Sequence variants of an antibody Fv modelled against a Dyadobacter DUF1579 protein

The target was a DUF1579 domain-containing protein from Dyadobacter.

Target sequence: MEKTPELHLLNRLAGKWKTTGKLGKEATTNNIEGTDTYEWIPGGFFLLHTVDVIMDGERKQSIEVIGYDLLSGTYPMHFYDDIGESGGMSGSFDGDKWTISSPEMRFHGAFTQNDQVLSGTWERYVGSSWRYLMDIRLEKMQ

Starting Fv, with VH and VL each numbered sequentially: VH: QVQLVQSGAEVKKPGASVKVSCKASGYSVFLFVMHWVRQAPGQGLEWMGYIEFADGEAKYNEKFKGKATMTSDTSASTAYMELSSLRSDDTAVYYCARAHLLGTGTFQYWGQGTTVTVSS VL: DIVMTQSPSTLSASVGDRVTITCKASQSISTKLAWYQQKPGKAPKLLISDASTLQSGVPSRFSGSGSGTEFTLTISSLQPDDFATYFCQQAYSSTLTFGQGTKLEIK

All structures and effects described here were predicted by computation, and none was measured in a laboratory.

Round 1. The edit VH R98N replaced a CDR-H3 arginine that formed a salt bridge with target E85. It was predicted to weaken binding, and the starting design remained the baseline, the best design so far. The variant could not be placed reliably on the target. Asparagine is short and neutral, so the likely cost was the loss of a positive charge within reach of the glutamate.

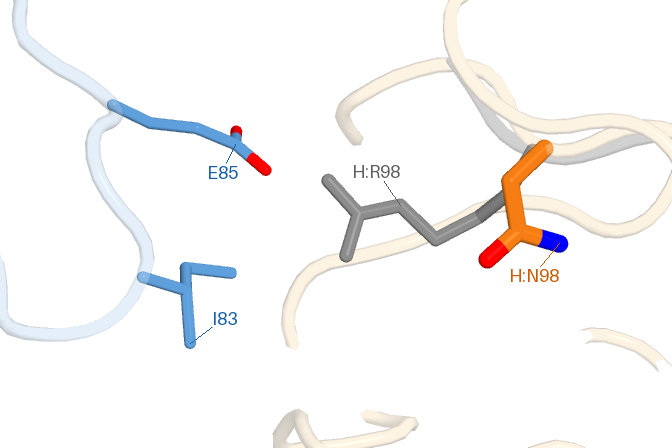
VH R98N laid onto the earlier design's pose near target I83 and E85, with the old side chain in gray, the new one in orange and target residues in blue. Each close-up shows one of several predicted models, with close polar atoms joined by dashes; the discussion ignores those that don't recur across predictions.

Round 2. In CDR-L3, VH's partner chain received the edit VL S93T, at a serine with no consistent target contact. The change was predicted to be harmless but brought no gain, and it was not kept. Threonine also made no lasting contact, so its extra methyl group probably had nothing on the target to act on.

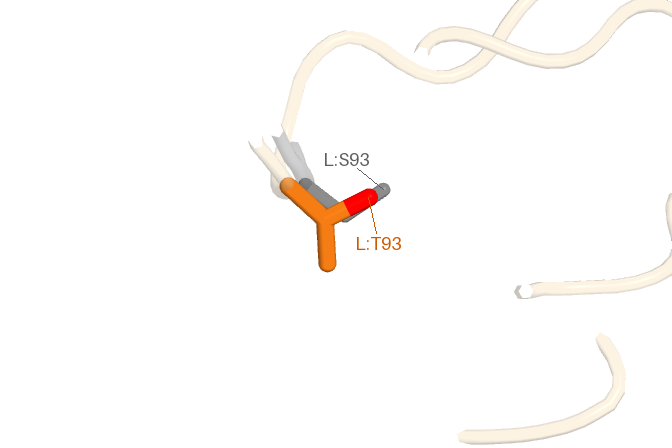
VL S93T, with no target residue near enough to be drawn.

Round 3. VH L101D put an aspartate in place of a CDR-H3 leucine that lay against target M105 and hydrogen-bonded through its backbone to target E85. This was computed to be unfavorable, and the baseline stood. No dependable model of the complex emerged. A carboxylate is a poor partner for methionine, and it may also have been repelled by the nearby glutamate.

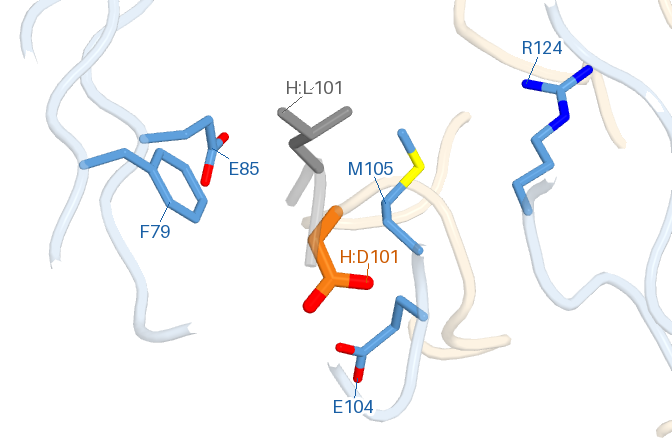
VH L101D with target F79, E85, E104, M105 and R124.

Round 4. VH L31V shortened a CDR-H1 leucine that touched target M55 and L133 and made a hydrogen bond from its backbone to target R124. Predicted binding was essentially unchanged, and leucine was retained. Valine kept only the contact with target L133. Elsewhere, VH L102 parted from target M89 and VH T104 from target E104. A smaller hydrophobic residue appeared to be tolerated, although the contacts did not explain why these losses cost so little.

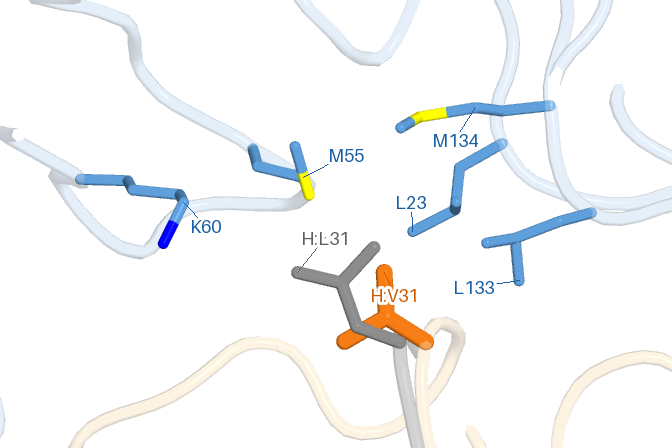
VH L31V with target L23, M55, K60, L133 and M134.

Round 5. The serine replaced in VH S28I, also in CDR-H1, only grazed target M55 and E58. The edit was predicted to strengthen binding greatly, and the variant became the baseline. Isoleucine rested against target M55, E58 and K60, all strand residues. Its larger nonpolar side chain probably filled space that serine had left open. Glutamate and lysine carry their charges at the ends of hydrocarbon stems, which can join a methionine in forming a surface for hydrophobic packing.

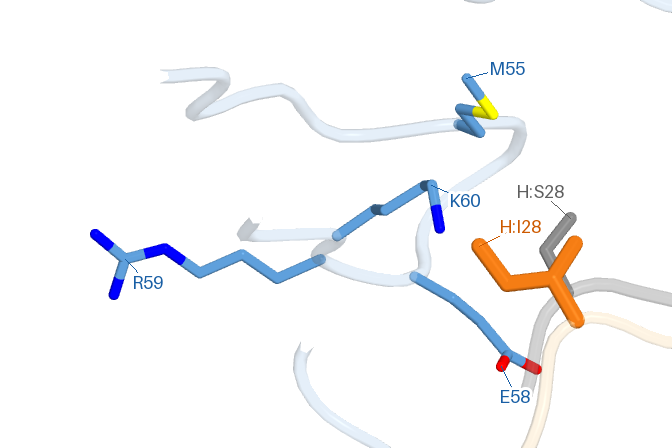
VH S28I with target M55, E58, R59 and K60.

Round 6. VH L102Y introduced an aromatic ring where a CDR-H3 leucine sat among target F79, G87, M89 and M105. It was predicted to be harmful and was set aside. Of those four partners, tyrosine kept only F79. VH L101 gained packing against target E85 but lost its backbone hydrogen bond to that residue, and the hydrogen bonds from VH H100 to target S86 and from VH T104 to target E104 also disappeared. The ring was probably too bulky for the site and displaced the surrounding loop.

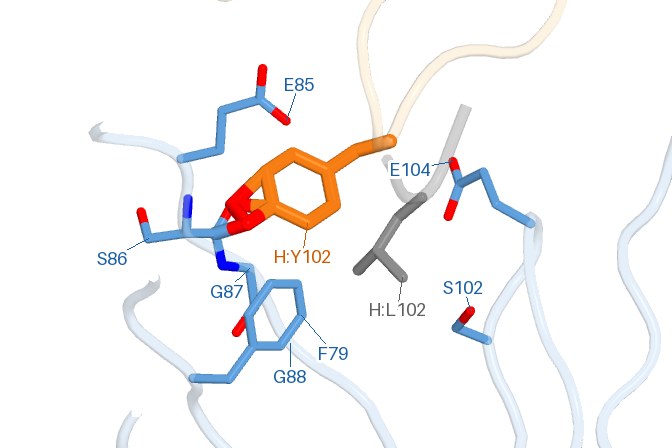
VH L102Y with target F79, E85, S86, G87, G88, S102 and E104.

Round 7. VH R98K exchanged the arginine paired with target E85 for another basic residue. The exchange was computed to be favorable and joined VH S28I in the baseline. Lysine preserved the salt bridge. VH Y109 gained a hydrogen bond to the backbone of target I83, while the bond between the VH T104 backbone and target E104 was lost. Together with round 1, this suggested that the position needed a positive charge, and that the slimmer lysine supplied it while letting neighboring residues settle better.

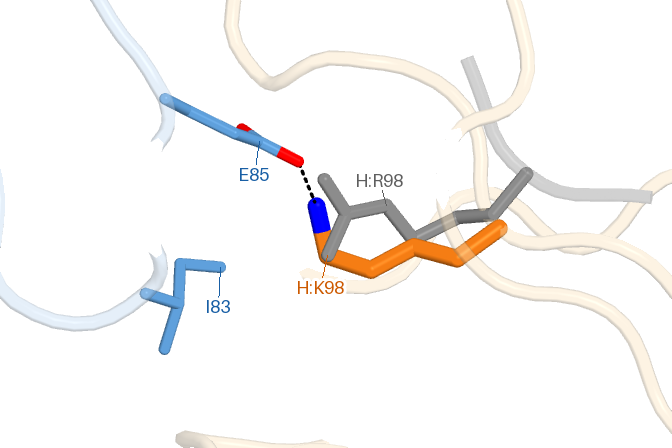
VH R98K with target I83 and E85.

Round 8. VH L31R placed a long, charged side chain at the leucine that, in this baseline, contacted target L133 and bonded through its backbone to target R124. Binding was predicted to weaken sharply, so the edit was dropped. The variant's position on the target was too uncertain for contacts to be assigned. Since valine had been tolerated here, the likely difficulty was fitting a large cation against a hydrophobic surface close to a target arginine.

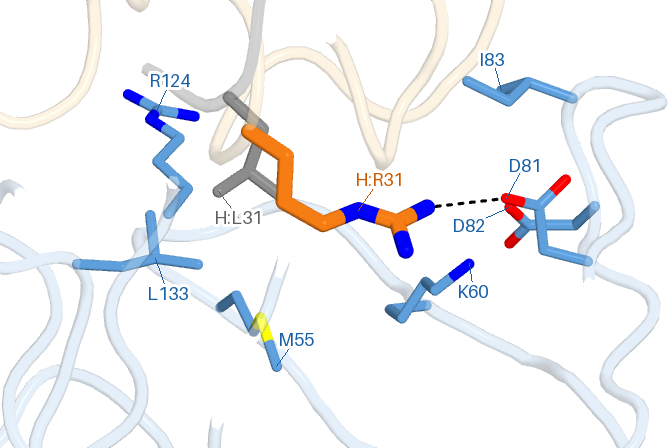
VH L31R with target residues including M55, K60, R124 and L133.

Round 9. With VH L102N, the leucine lying against target F79, G87, M89 and M105 gave way to a polar residue of similar size. The result was computed to be strongly unfavorable, and the baseline was unchanged. Asparagine touched target F79 and formed a hydrogen bond through its backbone to target E104, but it lost the other three partners. VH L101 also lost contact with target F79. The new hydrogen bond apparently could not repay the cost of putting an amide into a largely nonpolar site.

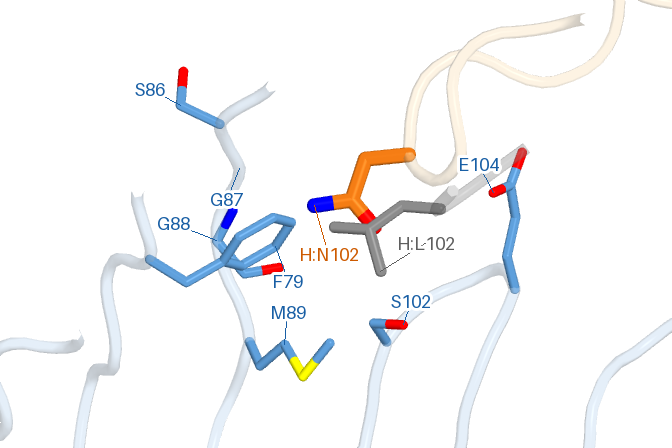
VH L102N with target F79, S86, G87, G88, M89, S102 and E104.

Round 10. VH Y27E substituted glutamate for a CDR-H1 tyrosine that leaned on target I83. This edit was predicted to be very harmful and was not carried forward. No reliable bound arrangement was obtained. Removing the ring presumably gave up hydrophobic contact with the isoleucine, and the added negative charge may have been repelled by target D81 and D82 nearby.

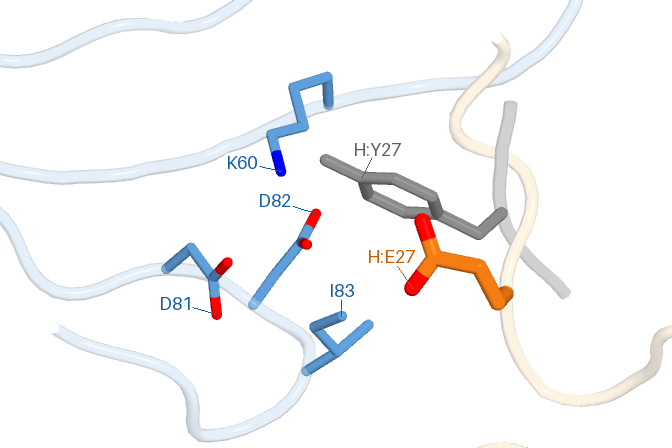
VH Y27E with target K60, D81, D82 and I83.

Round 11. The CDR-H3 histidine altered in VH H100R lay against target E85 and hydrogen-bonded to the backbone of target S86. Arginine was predicted to weaken binding, and histidine stayed. The new side chain only brushed those two residues and formed no salt bridge with the glutamate. The compact ring probably offered a fit and hydrogen-bond geometry that a longer side chain could not reproduce, even with a complementary charge.

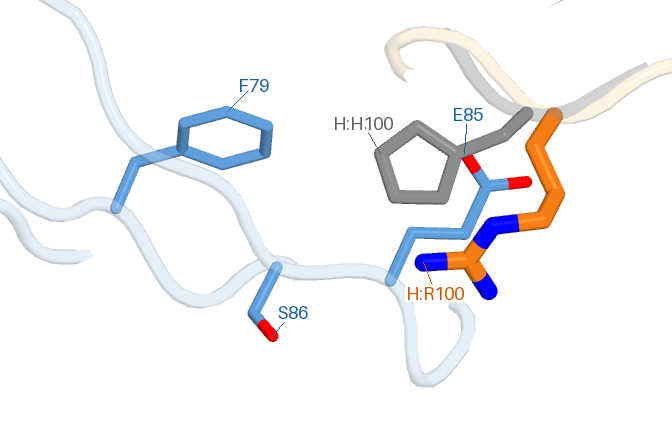
VH H100R with target F79, E85 and S86.

Round 12. VH A54L enlarged a CDR-H2 alanine that made only marginal contact with target R124 and L133. The edit was computed to be unfavorable and was discarded. Leucine did reach target L133, but VH E52 lost the salt bridge it made with target R124 in the baseline. The added bulk may have disturbed an ion pair worth more than the new hydrophobic contact.

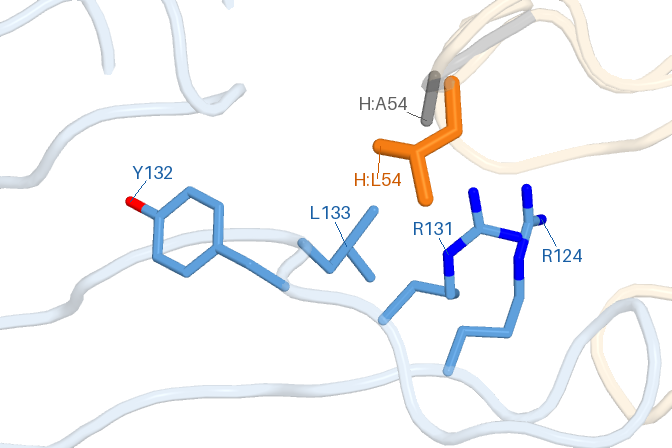
VH A54L with target R124, R131, Y132 and L133.

Round 13. VH L102V set a shorter, beta-branched residue in place of the leucine contacting target F79, G87, M89 and M105. It was predicted to weaken binding markedly, and the baseline kept leucine. Valine still touched target F79 and M105 but no longer reached G87 or M89. VH L101 lost contact with target F79, while VH Y27 gained a hydrogen bond to target K60. Read alongside the tyrosine and asparagine variants, this implied that the site depended on leucine's length and shape as well as its hydrophobicity.

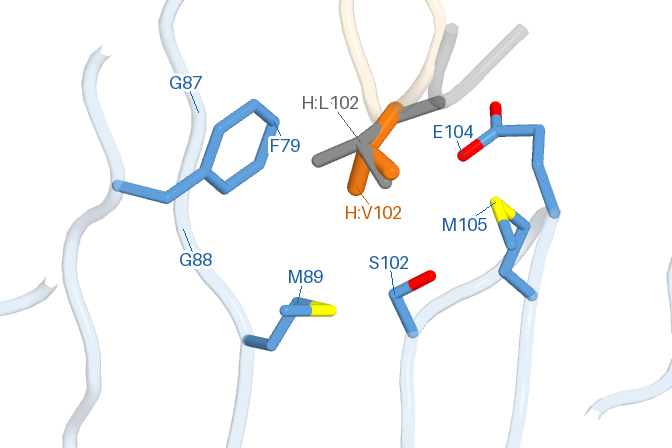
VH L102V with target F79, G87, G88, M89, S102, E104 and M105.

Round 14. VH F30R replaced a CDR-H1 phenylalanine that contacted target L23, G24 and L133. The change was predicted to be helpful and entered the baseline. Arginine remained against target L23 and formed a salt bridge with D56 in a target loop. In addition, VH L31 gained contact with target M134, and VH L101 gained contact with target M105 and a hydrogen bond from its backbone to target R124. The arginine's stem probably preserved part of the ring's packing while its tip added an ion pair, although the gains elsewhere may also have contributed.

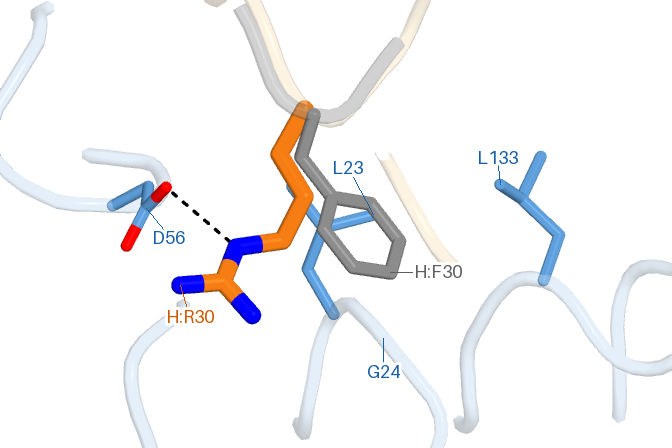
VH F30R with target L23, G24, D56 and L133.

The best design of the series carried VH S28I, F30R and R98K, with VL unchanged. It was computed to be far more favorable than the starting design, and its interface was modelled with confidence.

Final Fv: VH: QVQLVQSGAEVKKPGASVKVSCKASGYIVRLFVMHWVRQAPGQGLEWMGYIEFADGEAKYNEKFKGKATMTSDTSASTAYMELSSLRSDDTAVYYCAKAHLLGTGTFQYWGQGTTVTVSS VL: DIVMTQSPSTLSASVGDRVTITCKASQSISTKLAWYQQKPGKAPKLLISDASTLQSGVPSRFSGSGSGTEFTLTISSLQPDDFATYFCQQAYSSTLTFGQGTKLEIK

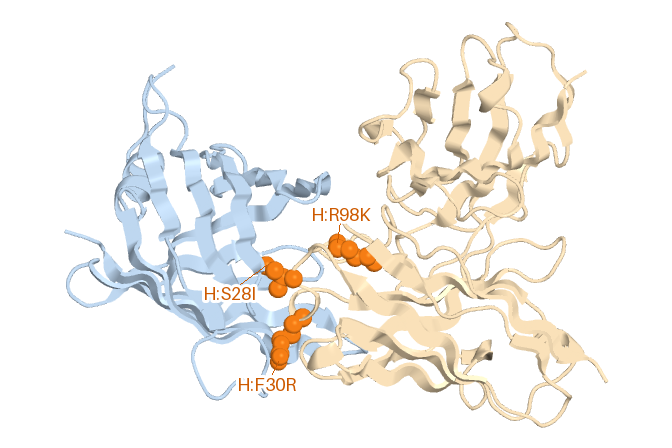
The whole final complex, with the target in pale blue, the binder in pale orange and the side chains that differ from the start as orange spheres.

Against this target, the predictions favored an interface carried by VH, with hydrophobic packing on the target's strands supported by salt bridges. In CDR-H3, they favored a positive charge at VH 98 facing target E85, with lysine ahead of arginine, and histidine at VH 100 to bond with the backbone of target S86. Leucines at VH 101 and 102 covered the patch around target F79 and M105, and at VH 102 leucine outranked larger, smaller and polar replacements.

In CDR-H1, the preferred residues were tyrosine at VH 27 against target I83, isoleucine at VH 28 against target M55, E58 and K60, and arginine at VH 30 within reach of target D56. Either leucine or valine served at VH 31 beside target L133. In CDR-H2, the acidic VH E52, D55 and E57 paired with target R124 and R131 in the final model, although none was tested by an edit.

The predictions disfavored removing the charge at VH 98, placing an acid at VH 27 or 101, placing arginine at VH 31 or 100, and enlarging VH 54 to leucine. Added bulk or charge was computed to help where it found a matching partner and left the neighboring salt bridges and hydrogen bonds intact.